Designing a minibinder against a GRAM domain-containing protein

The binder covers a surface where leucine and aromatic side chains, many of them on strands, lie beside loops rich in charged residues. This surface belongs to a GRAM domain-containing protein from Saprospirales, and the sequence used may be one domain of it. The binder is a 63-residue minibinder that meets it with two helices and nearby loops.

Target sequence: MDMHSLSPIFTTPASLWDGIRQLPGTLELWGQEVVFRFANFKDSHLDLVIPISEIEIAEEYLVFDLARNGLRIESKGGRYDLFVLEDVPRFKHALAKELARLDSKS

Starting binder: SEEERSREAAIELVDRLLESGEPPEEVRFEGDYVVVRFEGEIYRAAKKFVHPTILDYFRRLAQ

Backbone model:
Amino acid sequence: MDMHSLSPIFTTPASLWDGIRQLPGTLELWGQEVVFRFANFKDSHLDLVIPISEIEIAEEYLVFDLARNGLRIESKGGRYDLFVLEDVPRFKHALAKELARLDSKS
Amino acid sequence: SEEERSREAAIELVDRLLESGEPPEEVRFEGDYVVVRFEGEIYRAAKKFVHPTILDYFRRLAQ
């Protein structure tokens, strides 16, 4: 969690794949984590939190082999999450900057 | 089939839960299933059909 920020570095509407379904929400980039928040849900204990230090790969994918709006985030331990959002290159670029920043500090 | 019904129950439960934004009334785990009372209805959902993040949320509520 970004201890000194009152807002995410970047936030965008997004969906999360749950099997064959897309669950609506928002995808947020913070200084040390990526957070997916489910739409209309108020209990923050439900949020999907991916520490940036655990991310191994973040890459684009084609949704239904057609749309260039898929983002796949792979984490340590073989976990991966599939998102759909309008501007994947912008989110991926912002994430890459944060990954590089954390890498240079270690 | 029982598996198909438990999959449909998981889907409906999650849809209603996320649409309402309110927590379930009761959660308990029974083997491969999570049993959830939500808005007066009881759902028997197979754990494998519930997203891990949501399943973890249910685990916290069951404690």

All structures and binding outcomes here are computed predictions, and none is measured in an experiment. Each candidate is made from the running best and compared with it, beginning with the starting binder.

The first candidate combines E22F and H51M, and predicted affinity decreases. Both are binder loop positions: E22 only grazes target F41, while H51 rests against target L16 and D18. The candidate has no reliable placement on the target, so its new contacts are unknown, and neither substitution can be blamed alone.

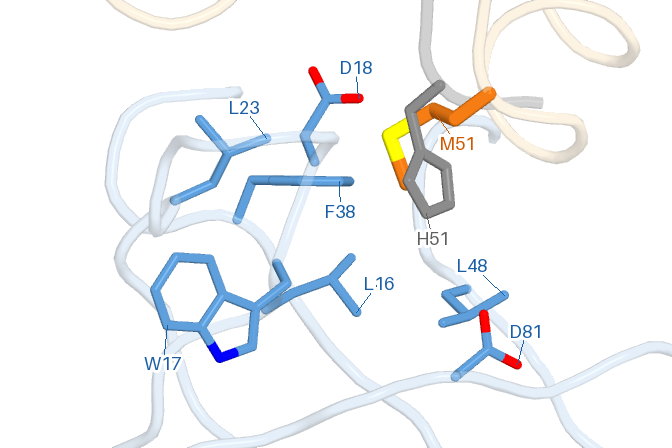
H51M is shown with the old side chain in gray, the new one in orange and target residues, including L16, W17 and D18, in blue. Each close-up shows one of several predicted models, with close polar atoms joined by dashes; the text follows the consensus of the predictions, so the two can differ.

With I11D and H51Y, the binder is predicted to bind more weakly. I11, in helix 1, lies against target R21. Aspartate could in principle pair with that arginine, but it gives up nonpolar surface, while tyrosine needs more room than histidine. Either might matter, but the modelled complex is too uncertain to tell.

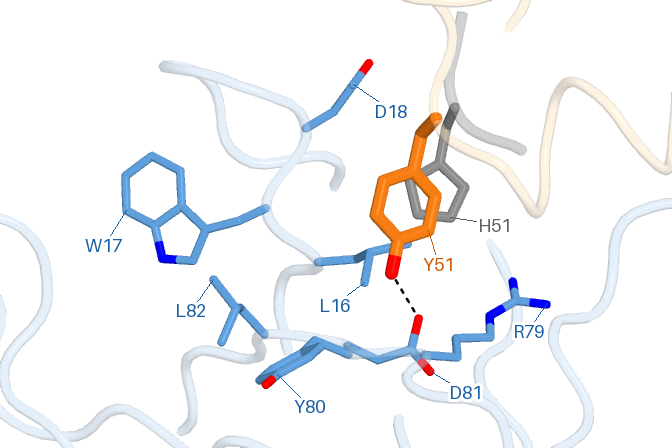
H51Y is shown near target L16, W17, D18 and D81.

I54Y alone is predicted to be deleterious. In helix 2, I54 nestles against target F38 and L46, and with tyrosine no dependable binding geometry emerges. A larger ring with a polar tip probably fits this hydrophobic patch poorly.

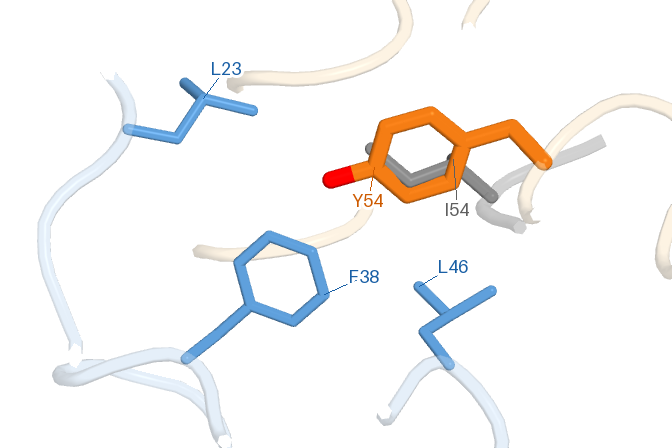
I54Y is shown with target L23, F38 and L46.

I54R, at the same position, lowers predicted affinity. It offers a long, charged side chain to the same nonpolar partners, and the binder's placement is again uncertain. Together, the two results suggest that this site prefers a compact hydrophobic residue.

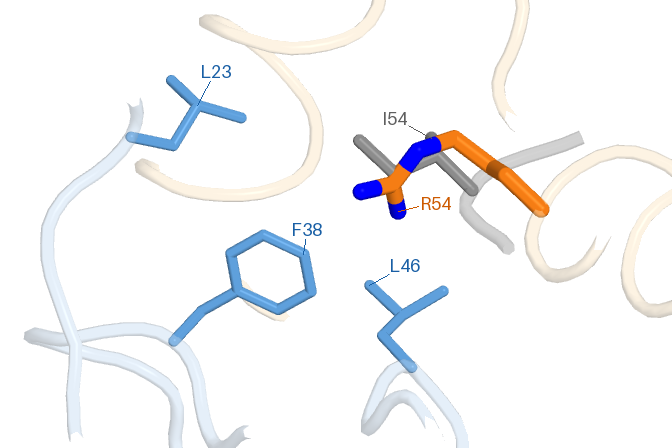
I54R is shown with target L23, F38 and L46.

D15L is predicted to be neutral, and the running best stays unchanged. D15, in helix 1, forms a salt bridge with target R21, which leucine hardly reaches. Binder I11 also trades its contact with target R21 for one with I20. The salt bridge may be dispensable, or the new packing may offset its loss.

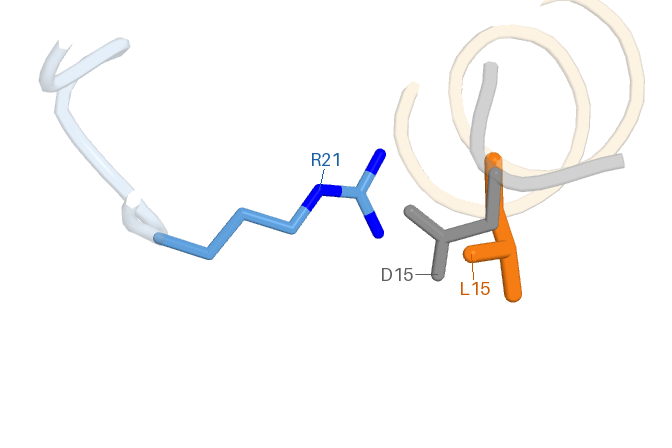
D15L is shown beside target R21.

Pairing H51R with T53N decreases predicted affinity. The pair replaces the histidine next to target L16 and D18 and the helix 2 threonine that touches target L48. Arginine might seem a natural partner for target D18, but no trustworthy bound structure supports that pairing.

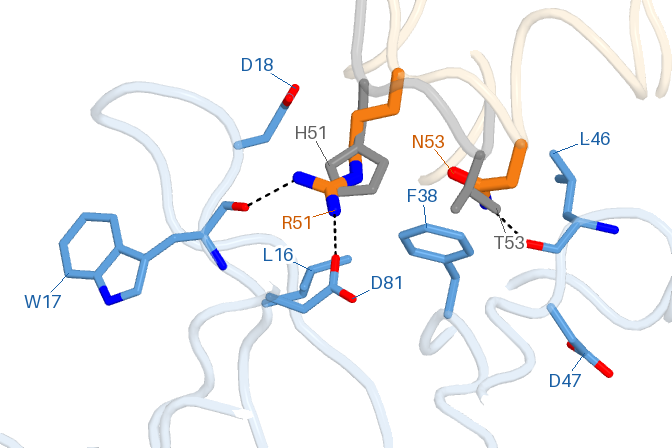
H51R and T53N are shown near target L16, D18, L46 and D47.

The candidate carrying G21F and Y57V is predicted to bind far more weakly. Binder G21, in a loop, skims target N40, F41 and K42. Binder Y57, in helix 2, hydrogen bonds to target D43 and leans on H45 and L46. The new contacts cannot be assigned, but valine lacks tyrosine's reach and hydroxyl, and phenylalanine may strain a loop shaped around glycine.

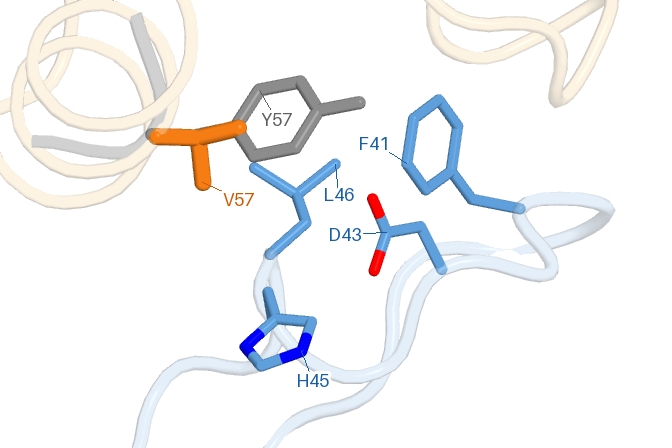
Y57V, laid onto the earlier design's pose, is shown with target F41, D43, H45 and L46.

Y57H by itself is predicted to be deleterious, and it leaves the binding geometry unresolved. Histidine is aromatic and can hydrogen bond, but it may be too short to reach target D43 while also covering H45 and L46.

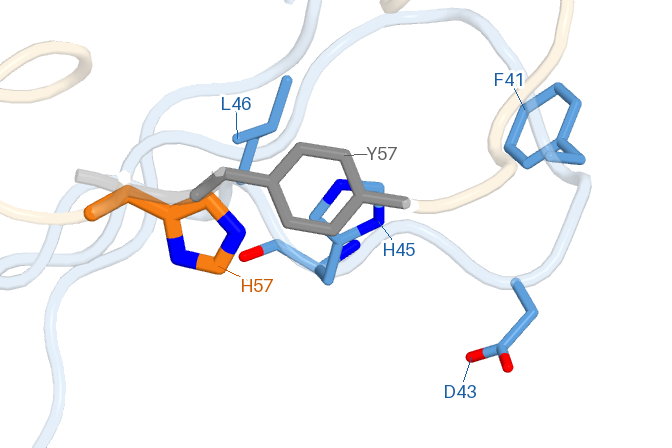
Y57H is shown with target F41, D43, H45 and L46.

With E3R and I42E, predicted affinity increases, and this candidate becomes the running best. Binder position 3, in helix 1, and position 42, in strand 3, make no persistent contact with the target before or after. The contacts do not explain the gain.

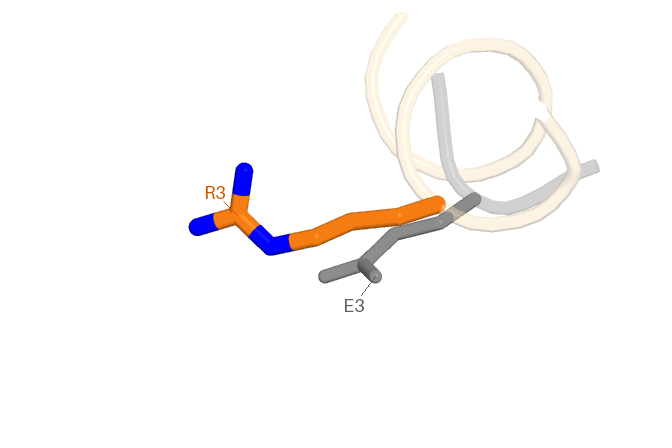
E3R is shown with no target residue close enough to draw.

Adding D15Y and P23L decreases predicted affinity sharply. The pair removes the aspartate that bridges to target R21 and a loop proline that brushes target F41, and no credible pose remains. Since D15L is tolerated, the lost charge alone is an unlikely cause. Tyrosine's bulk or the loss of proline's rigidity may matter more.

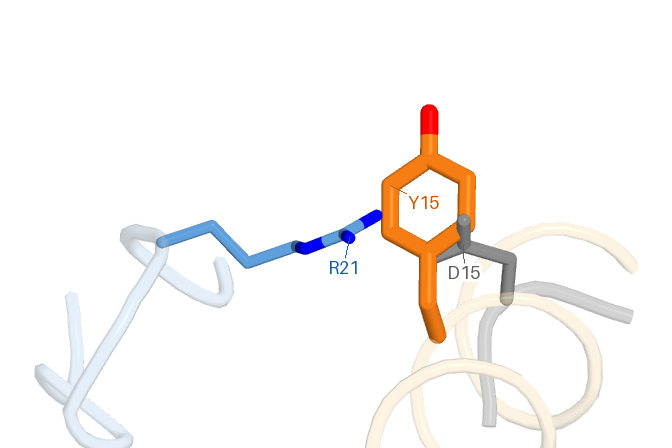
D15Y is shown beside target R21.

H51R together with Y57F is predicted to be strongly deleterious. In the running best, Y57 contacts target F41, D43, H45 and L46. Phenylalanine keeps the ring but lacks the hydroxyl for the hydrogen bond to target D43, while arginine replaces the small ring beside target L16 and D18. The complex is poorly defined, and the two effects cannot be separated.

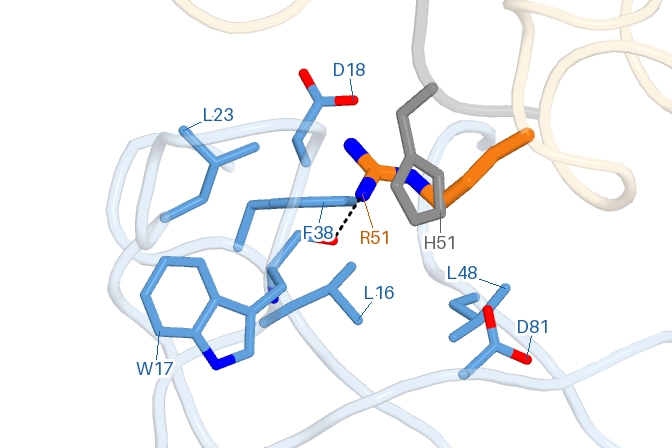
H51R is shown near target L16, W17, D18 and D81.

The R60K candidate is predicted to bind more tightly and becomes the running best. At this helix 2 position, arginine and lysine both carry a positive charge and both hydrogen bond to the backbone of target H45, so the contacts leave the improvement unexplained.

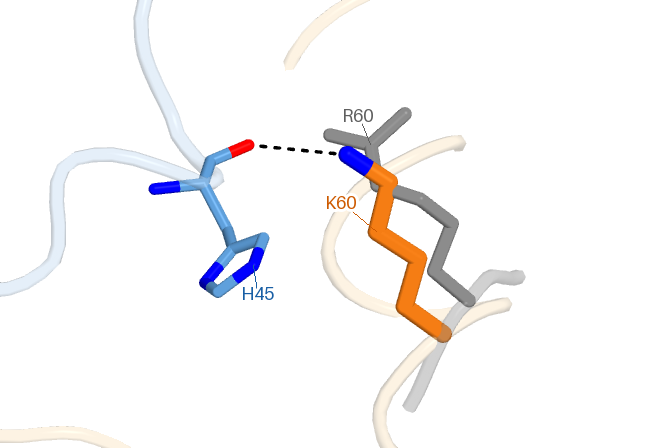
R60K is shown beside target H45.

Predicted affinity falls with R7A and F49L. Binder R7, in helix 1, and F49, in a loop, both lightly touch target I20. Alanine makes no lasting contact, and leucine just grazes target D18. Binder I11 also loses target I20, although binder V14 gains contact with target R21. Uncovering the nonpolar I20 is a plausible cost.

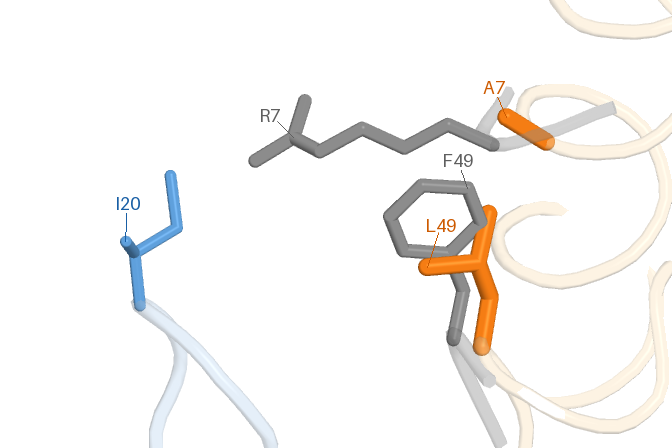
F49L and R7A are shown with target I20.

R7V with T53N brings a large increase in predicted affinity, and both are carried into the running best. V7 now settles against target I20, a nonpolar match. N53 keeps threonine's contact with target L48 but exchanges a hydrogen bond to target R79 for one to the backbone of target L46. Elsewhere, binder P23 comes to rest on target D43, and binder K60 loses its bond to target H45.

Neither substitution can take the credit alone. T53N also appears in the earlier pairing with H51R, which hints that arginine is the liability there, though the two backgrounds differ.

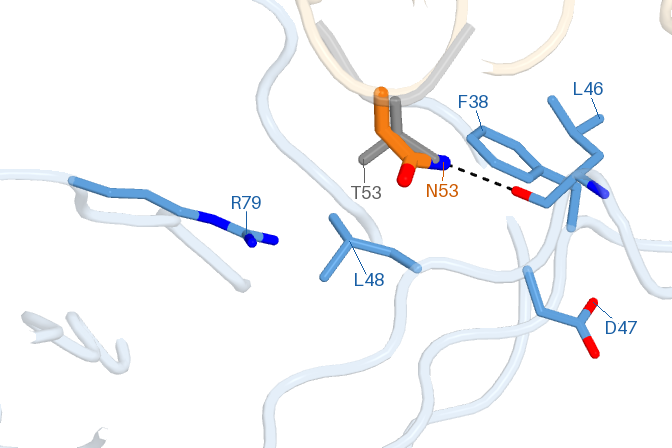
T53N is shown with target F38, L46, D47, L48 and R79.

With H51A and N53F, the binder is predicted to bind much more weakly. A51 keeps target D18 but loses L16. F53 spreads across target L16, D18, F38 and L48, but the hydrogen bond to target L46 disappears, and the binder shifts. Binder L18 gains target F41 and L46, and binder E22 gains a backbone hydrogen bond to target H45. Meanwhile, binder V14, L17 and G21 lose their hold on target L23, F41 and K42, respectively. The new packing apparently does not repay the disruption.

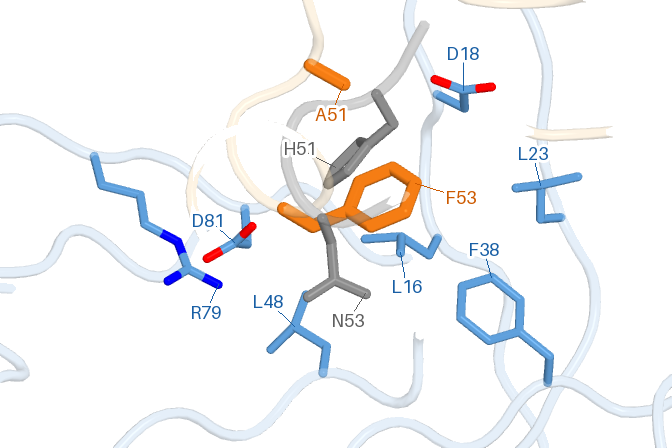
N53F and H51A are shown near target L16, D18, F38 and L48.

G21M decreases predicted affinity greatly. In the running best, the backbone of G21 hydrogen bonds to the backbone of target K42, whereas methionine makes no stable contact. Binder P23 also parts from target D43, and binder Y57 from target F41. Glycine probably permits a close approach or loop shape that a bulky side chain prevents, which also fits the candidate containing G21F.

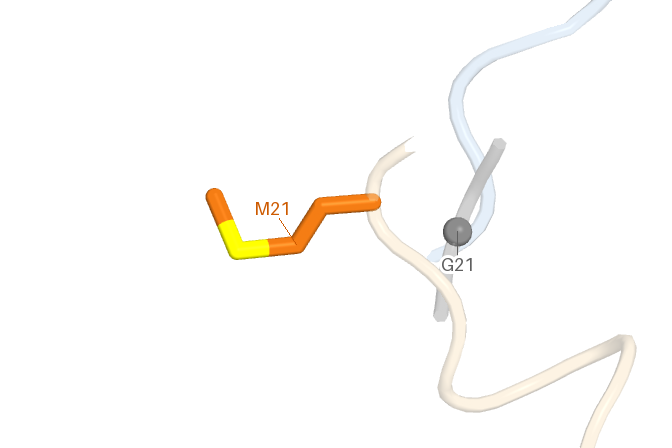
G21M is shown with the old binder laid onto the new pose and no target residue close enough to draw.

The best design overall carries E3R, R7V, I42E, T53N and R60K, and it is predicted to bind far more tightly than the starting binder, with a confidently modelled interface.

Final binder: SERERSVEAAIELVDRLLESGEPPEEVRFEGDYVVVRFEGEEYRAAKKFVHPNILDYFRKLAQ

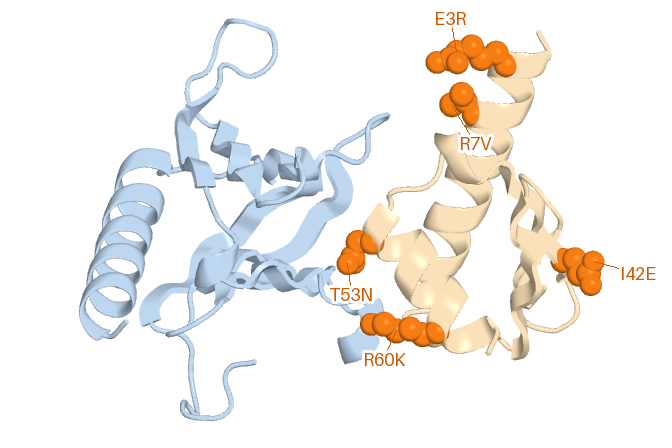
The whole final complex is shown with the target in pale blue, the binder in pale orange and side chains that differ from the start as orange spheres.

Against this target, the predictions favor a nonpolar face on helix 1: binder V7 and I11 cover target I20, binder V14 and L18 meet target L23, and binder L17 meets target F41. Binder D15 and E22 form salt bridges with target R21 and K42, though leucine is tolerated at position 15. In the loops, the predictions favor glycine at 21 for backbone pairing with target K42, and histidine at 51 beside target L16 and D18, although that histidine is only ever replaced alongside another residue.

On helix 2, they favor a compact hydrophobe at 54 against target F38, tyrosine at 57 to combine packing with a hydrogen bond to target D43, and, in company with V7, asparagine at 53 to reach the backbone of target L46. Binder K60 and the R3 and E42 pair are favored for reasons the contacts do not reveal. The predictions argue against bulk at binder position 21, large polar or charged residues at 54, shorter side chains at 57, and extra packing that comes at the expense of hydrogen bonds to the target's backbone.